Interviewer: The target is a DUF4258 domain-containing protein from Bacillota, and its sequence is: MLDKIRECIKEGKWAMTAHARARAGQRKIKDEEVVYALVNGEILENYPDDPRGPSALILGYTEDKRPLHVVCAFDPSGTLLIITVYEPQPPKWVDEKTRG

The binder is a nanobody, and its starting sequence is: QVQLQESGGGLVQAGGSLRLSCAASGQTLSLYTMGWFRQAPGKEREFVALIYLDDGTTYYADSVQGRFTISRDNAETTVYLQMNSLKPEDTAVYYCAASEEDANNRPKLYDYWGQGTQVTVSS

The structures and the effects of the sequence changes are all computed, inferred from how a structure prediction model scores the interface; nothing here is measured. The first mutation is Y52->D, in CDR2. What does Y52 do beforehand?

Designer: Counting residues sequentially along each chain, the binder's Y52 lies against the target's H19 and hydrogen-bonds to R52. Aspartate swaps a large aromatic ring for a small negative charge. Predicted binding is weaker, so the starting design remains the parent. D52 makes no steady contact with the target. Elsewhere, the binder's E101 trades its salt bridge with K92 for one with R27, and L31 loses its contact with Q26. The likely reason is reach: opposite charge to R52 is of little use if the shorter side chain doesn't engage it.

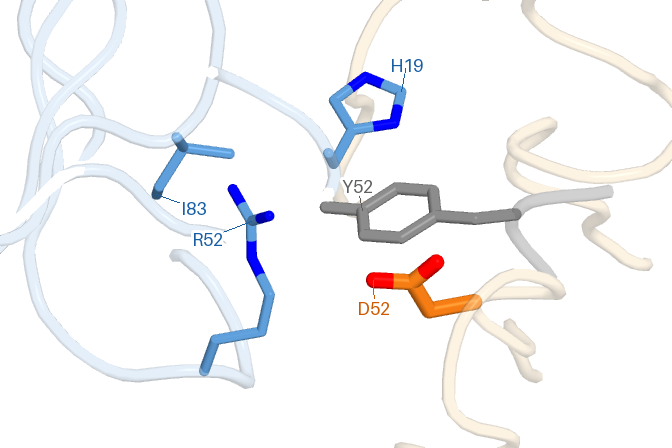
Y52->D in close-up, with the old side chain in gray, the new one in orange and the target's H19, R52 and I83 in blue. Each close-up shows one of several predicted models, with close polar atoms joined by dashes; the discussion ignores those that don't recur across predictions.

Interviewer: The next design changes two neighbours in CDR3, E100->Q and E101->K. What are they touching?

Designer: E100 hydrogen-bonds to the target's R23 and R27, but through its backbone. E101 works through its side chain: it forms a salt bridge with K92, hydrogen-bonds to W93 and rests against Y86 and K92. The pair makes predicted binding far weaker, and the parent stays. The model gives no reliable placement for this variant, so its new contacts can't be read. I suspect the charge reversal at 101, which puts a lysine where the target already presents R27 and K92. Still, the two mutations were not separated.

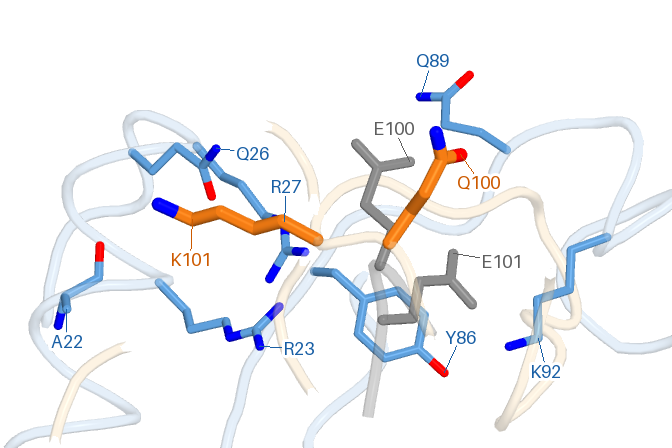
E100->Q and E101->K laid onto the parent's pose, near the target's R23, R27, Y86 and K92.

Interviewer: Now T33->V in CDR1 together with K108->Y in CDR3. What is at stake?

Designer: T33 makes only marginal contact with the target's R23. K108 has a mixed position: a salt bridge with E45, but also a like charge close to R99. With both mutations, predicted binding is stronger, and this design becomes the parent, carrying V33 and Y108 forward. Y108 hydrogen-bonds to E45 and lies against R99, while V33 has no steady contact. A plausible reason is that tyrosine keeps a polar link to E45 while removing the repulsion from R99. T33->V could contribute too, since nothing isolates either change.

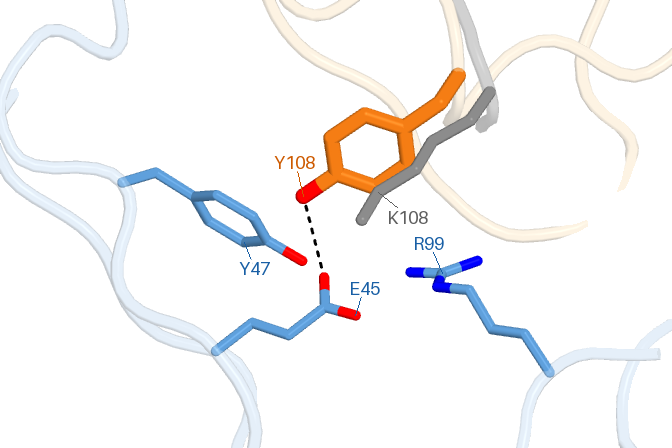
K108->Y beside the target's E45, Y47 and R99.

Interviewer: Back to position 101, this time with a conservative change, E101->D. Does one carbon less matter?

Designer: The glutamate has the contacts described before, with Y86, K92 and W93. Aspartate keeps the negative charge on a shorter side chain. Predicted binding is essentially unchanged, so the parent stays as it is. D101 forms salt bridges with both R27 and K92 and still touches Y86, though the hydrogen bond to W93 is gone. The inference is that negative charge counts for more here than exact length.

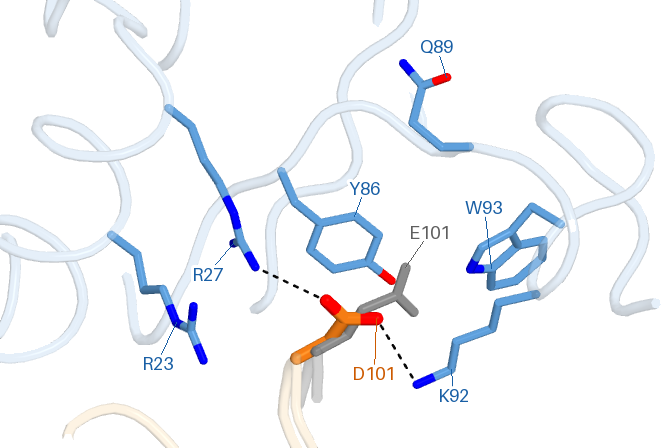
E101->D near the target's R27, Y86, K92 and W93.

Interviewer: Two more in CDR3: A103->V and D111->K. What do the original residues contribute?

Designer: A103 hydrogen-bonds to the target's R52 through its backbone. D111, near the end of the loop, pairs with K92 in a salt bridge. Predicted binding comes out far weaker, and the parent is kept. With no dependable pose for the variant, any new contacts are unknown. Placing a lysine opposite K92 turns attraction into repulsion, which probably hurts, but the bulkier valine at 103 may share the blame.

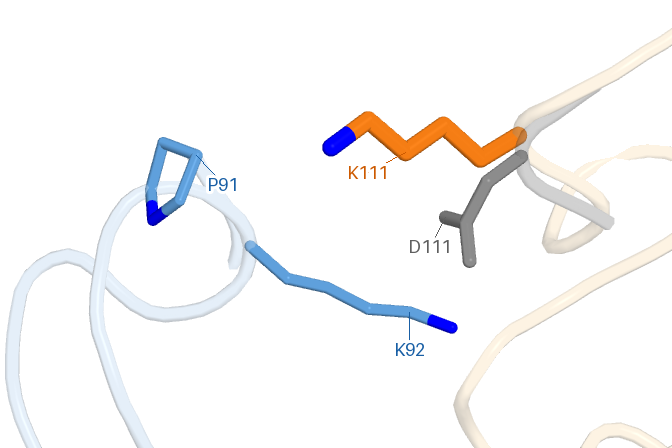
D111->K laid onto the parent's pose, facing the target's P91 and K92.

Interviewer: What about N105->D with R106->S, also in CDR3?

Designer: N105 is a busy residue. Its side chain hydrogen-bonds to D49, both to the backbone and to the side chain, and it also packs against P51. R106 forms a salt bridge with D49 and lies along Y47. The double mutation leaves predicted binding far weaker, so neither change is carried forward. The variant's placement is too uncertain to describe. Charge offers a likely explanation: the mutations add a negative group beside D49 and take away the positive one that balanced it. Which matters more can't be told from this design.

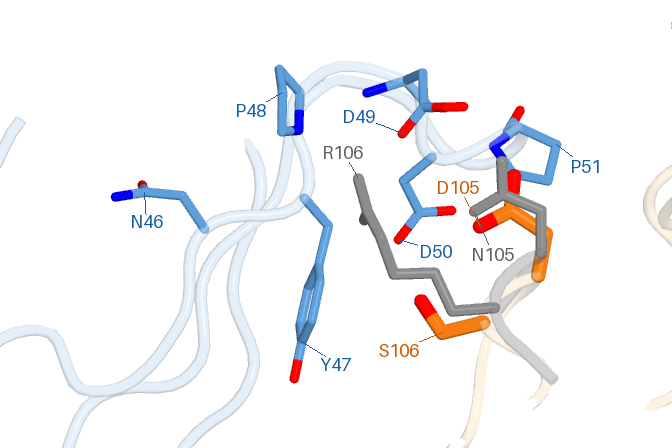
N105->D and R106->S laid onto the parent's pose, around the target's Y47, D49 and P51.

Interviewer: Next, leucine replaces two acids: D54->L in CDR2 and D102->L in CDR3.

Designer: D54 hydrogen-bonds to the target's H19 and sits against it. D102 makes a salt bridge with R52 and also touches V71 and T84. It's tempting to think leucine would suit those last two neighbours. Yet predicted binding is far weaker, and the parent holds. The model doesn't commit to a pose. Leucine can't pair with R52 or hydrogen-bond to H19, so lost polar contacts are the likely cause, shared between the two positions in unknown proportion.

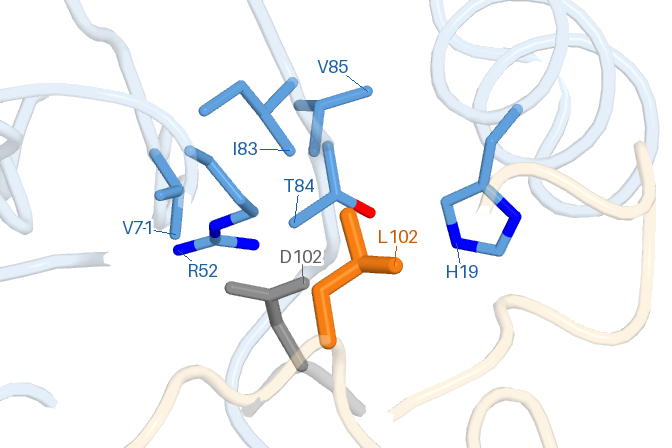
D102->L laid onto the parent's pose, near the target's R52, V71, I83 and T84.

Interviewer: The following pair is L31->V in CDR1 and T57->I in CDR2. Do they touch the target?

Designer: L31 packs against the target's R23 and Q26, whereas T57 has no steady contact. Predicted binding is stronger, and V31 and I57 join the parent. Oddly, neither new residue steadily touches the target. The changes appear around them: S30 gains a backbone hydrogen bond to R23, Y32 now packs on H19, and the backbone of E101 hydrogen-bonds to H19. In exchange, Y52 and D54 let go of H19. The contacts show a rearrangement but don't explain the gain, and the two mutations were not tested apart.

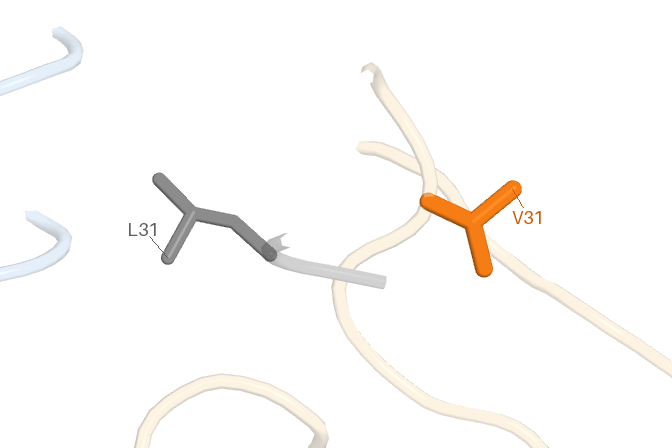
L31->V, with the old binder laid onto the new pose and no target residue close enough to be drawn.

Interviewer: E101->D returns on this new parent, now paired with N105->G. What do those residues do here?

Designer: E101 now has a salt bridge with the target's R27, a hydrogen bond to T84, contact with Y86 and that backbone bond to H19. N105 still holds D49 through its two hydrogen bonds and packs on P51. Predicted binding is far weaker, so the parent is unchanged. D101 retains everything except the bond to T84. G105 loses both links to D49 and only grazes P51. Since E101->D alone made little difference on the earlier parent, the missing asparagine side chain is the stronger suspect, though the parent has changed since.

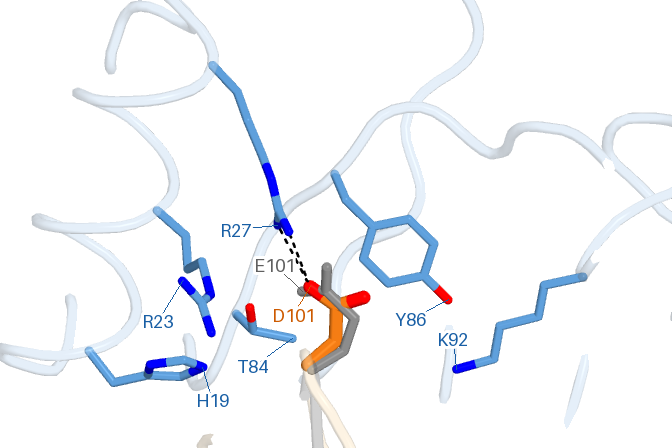
E101->D among the target's H19, R27, T84 and Y86.

Interviewer: Then a single mutation in CDR2, Y59->F, which removes just a hydroxyl.

Designer: Y59 packs against the target's P51 and R52, with no hydrogen bond to either. Predicted binding is about the same, and the parent keeps its tyrosine. F59 touches the same two residues. The ring seems to do the work, and the hydroxyl looks dispensable.

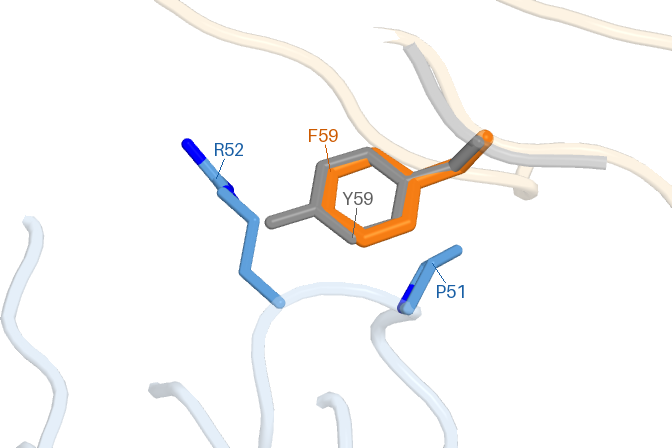
Y59->F against the target's P51 and R52.

Interviewer: Y32->N in CDR1 and N104->L in CDR3 come together next. One loses an aromatic ring, the other a polar group.

Designer: Y32 packs on the target's H19. N104 hydrogen-bonds to D50 and rests against it. The combination is predicted to bind far more weakly, so the parent stands. No trustworthy pose emerges. Leucine can't replace a hydrogen bond to D50, and asparagine offers H19 no aromatic surface. Either loss could be responsible, or both.

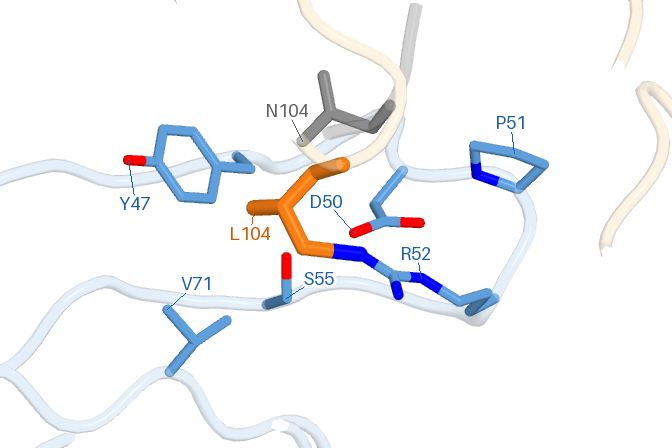
N104->L laid on the parent's pose, near the target's D50, P51 and R52.

Interviewer: D102->E keeps the acid but lengthens it, and R106->G strips a side chain away. How do they fare together?

Designer: In the parent, D102 forms its salt bridge with the target's R52 and touches V71 and I83, while R106 pairs with D49 and packs on Y47. Predicted binding is far weaker, and both mutations are dropped. The model again offers no clear placement. Glycine certainly can't make the salt bridge to D49, which is a likely part of the problem. Whether the longer acid at 102 is tolerated remains open.

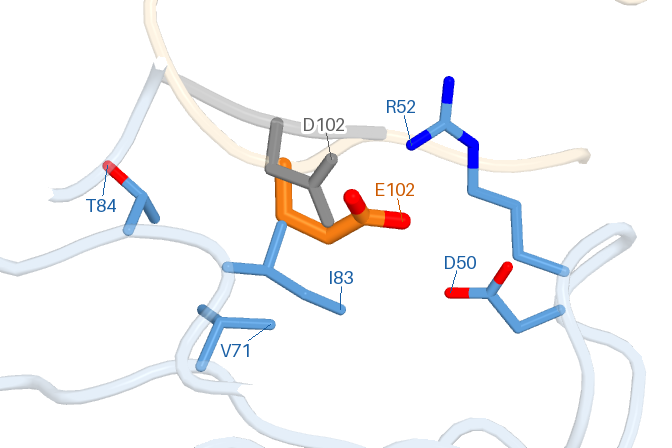
D102->E laid onto the parent's pose, by the target's R52, V71 and I83.

Interviewer: Y32 comes up again as Y32->F, along with L109->K in CDR3.

Designer: Y32 is still packed on the target's H19, and L109 packs on Y47. Phenylalanine keeps the aromatic ring at 32, but lysine puts a charge where a greasy side chain was. This pair also makes predicted binding far weaker, leaving the parent in place. The new arrangement is unresolved. I lean towards the lysine as the cause, because it gives up leucine's hydrophobic character beside Y47, but the design doesn't prove it.

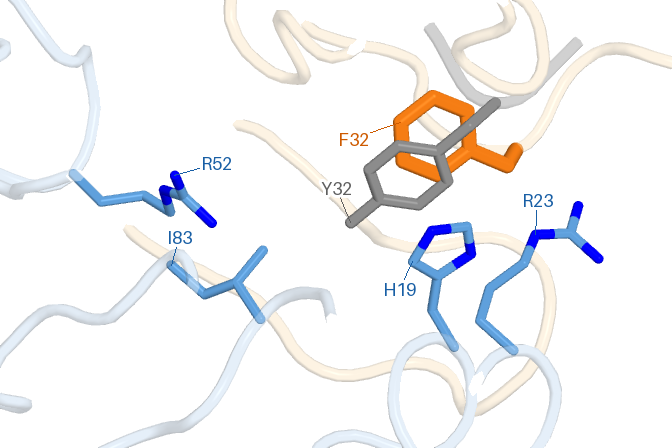
Y32->F laid onto the parent's pose, near the target's H19, R23 and I83.

Interviewer: Now Y52->L in CDR2 with N105->R in CDR3.

Designer: Y52 hydrogen-bonds to the target's R52 and packs on it. N105 has its usual hold on D49 and P51. Predicted binding is weaker, so the parent survives. L52 has only a faint touch on R52. R105 still hydrogen-bonds to the backbone of D49 and packs on that residue, but it loses the bond to the D49 side chain and the contact with P51. R106 picks up a bond to the backbone of N46, which evidently doesn't compensate. Leucine can't hydrogen-bond to R52, a probable share of the loss.

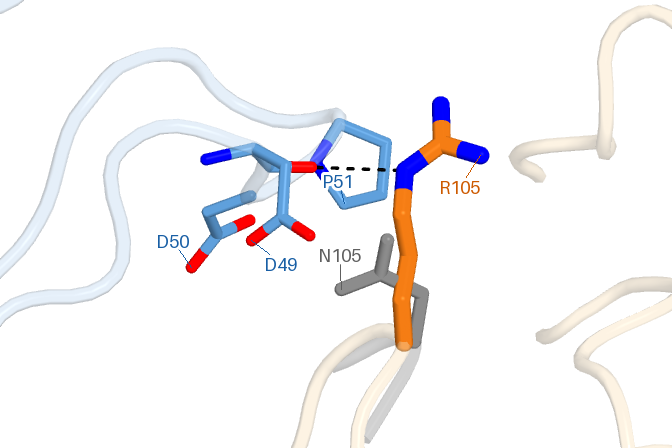
N105->R beside the target's D49, D50 and P51.

Interviewer: A103->G is the smallest possible trim in CDR3. What could it change?

Designer: Very little, judging by contacts: A103 just brushes the target's R52. Even so, predicted binding is stronger, and G103 enters the parent. It brushes R52 in the same way, so the contacts don't explain the improvement. Glycine gives a loop more freedom, which may help, but that is a guess.

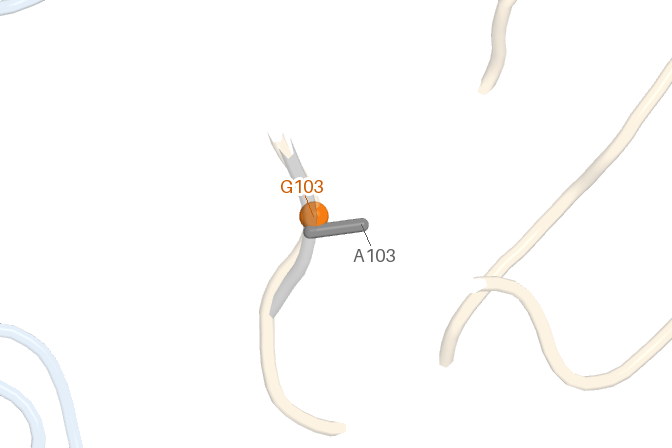
A103->G in CDR3, with no target residue close enough to be drawn.

Interviewer: Position 59 again, now with a bigger ring: Y59->W.

Designer: As before, Y59 packs on the target's P51 and R52. With tryptophan, predicted binding is weaker, and the parent keeps Y59. W59 stays on P51 but loses R52. Nearby, the framework's F47 leaves P51, and N105 drops its bond to the backbone of D49. The larger ring probably crowds a spot that fits tyrosine or phenylalanine.

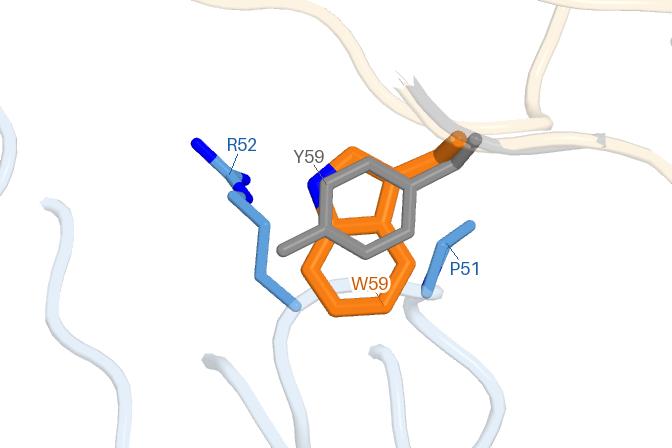
Y59->W against the target's P51 and R52.

Interviewer: And Y52->D once more, on a parent that has since gained several mutations. Does the new background rescue it?

Designer: Y52 hydrogen-bonds to the target's R52 and packs on it. Predicted binding is weaker here too, so Y52 stays. D52 has no steady contact. The backbone of G103 gains a hydrogen bond to R52, and N105 packs on D49, but neither makes up the difference. The inference from the first attempt holds: the short acid doesn't replace what tyrosine does at R52.

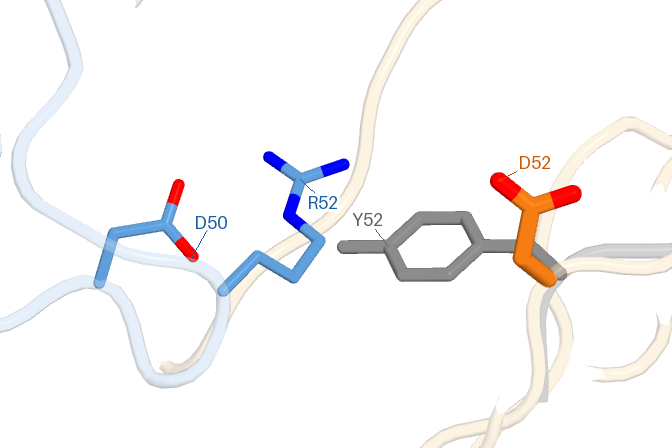
Y52->D near the target's D50 and R52.

Interviewer: Which design comes out on top?

Designer: The parent with L31->V, T33->V, T57->I, A103->G and K108->Y. Its predicted binding is far stronger than the starting design's, and the predicted interface is confident. Its sequence is: QVQLQESGGGLVQAGGSLRLSCAASGQTLSVYVMGWFRQAPGKEREFVALIYLDDGITYYADSVQGRFTISRDNAETTVYLQMNSLKPEDTAVYYCAASEEDGNNRPYLYDYWGQGTQVTVSS

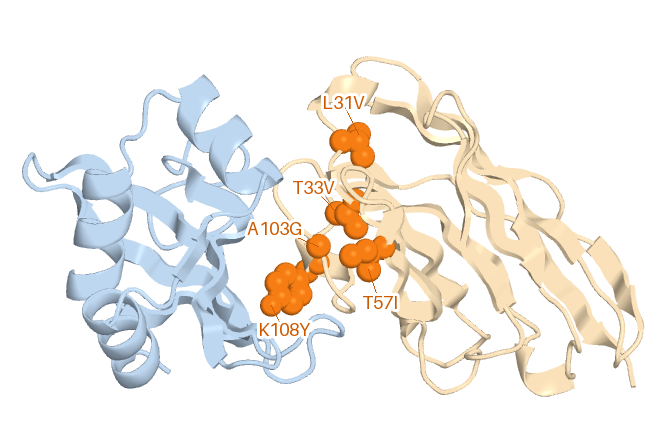
The whole final complex, target in pale blue and binder in pale orange, with the side chains that differ from the start as orange spheres.

Interviewer: So what does this target want from a binder?

Designer: The predictions favor matching its charges, mostly through CDR3. On the target's basic side, R27, R52 and K92 are met by the binder's acids at 101, 102 and 111. Position 101 accepts aspartate or glutamate, at least on the earlier parent. Lysine at 101 or 111 appeared only in pairs that did far worse, so avoiding it is sensible but unproven. The same doubt covers leucine or glutamate at 102.

On the acidic side, N105 and R106 hold D49, and N104 sits at D50. Every design that altered 105 fared worse, always alongside another mutation, so asparagine is the safe choice. Keeping arginine at 106 is favored for the same reason.

Aromatic residues matter as well. Position 52 wants tyrosine, which both packs on R52 and hydrogen-bonds to it; aspartate failed there twice on its own. Position 59 wants a ring the size of tyrosine or phenylalanine, not tryptophan. Y32 against H19 and L109 against Y47 look worth keeping, though each was changed only in company. At 108, near both E45 and R99, the predictions favor tyrosine over lysine, with T33->V sharing the credit.

Lastly, not every gain comes from a visible contact. Glycine at 103 is favored on its own, and V31 with I57 as a pair, for reasons the contacts leave open.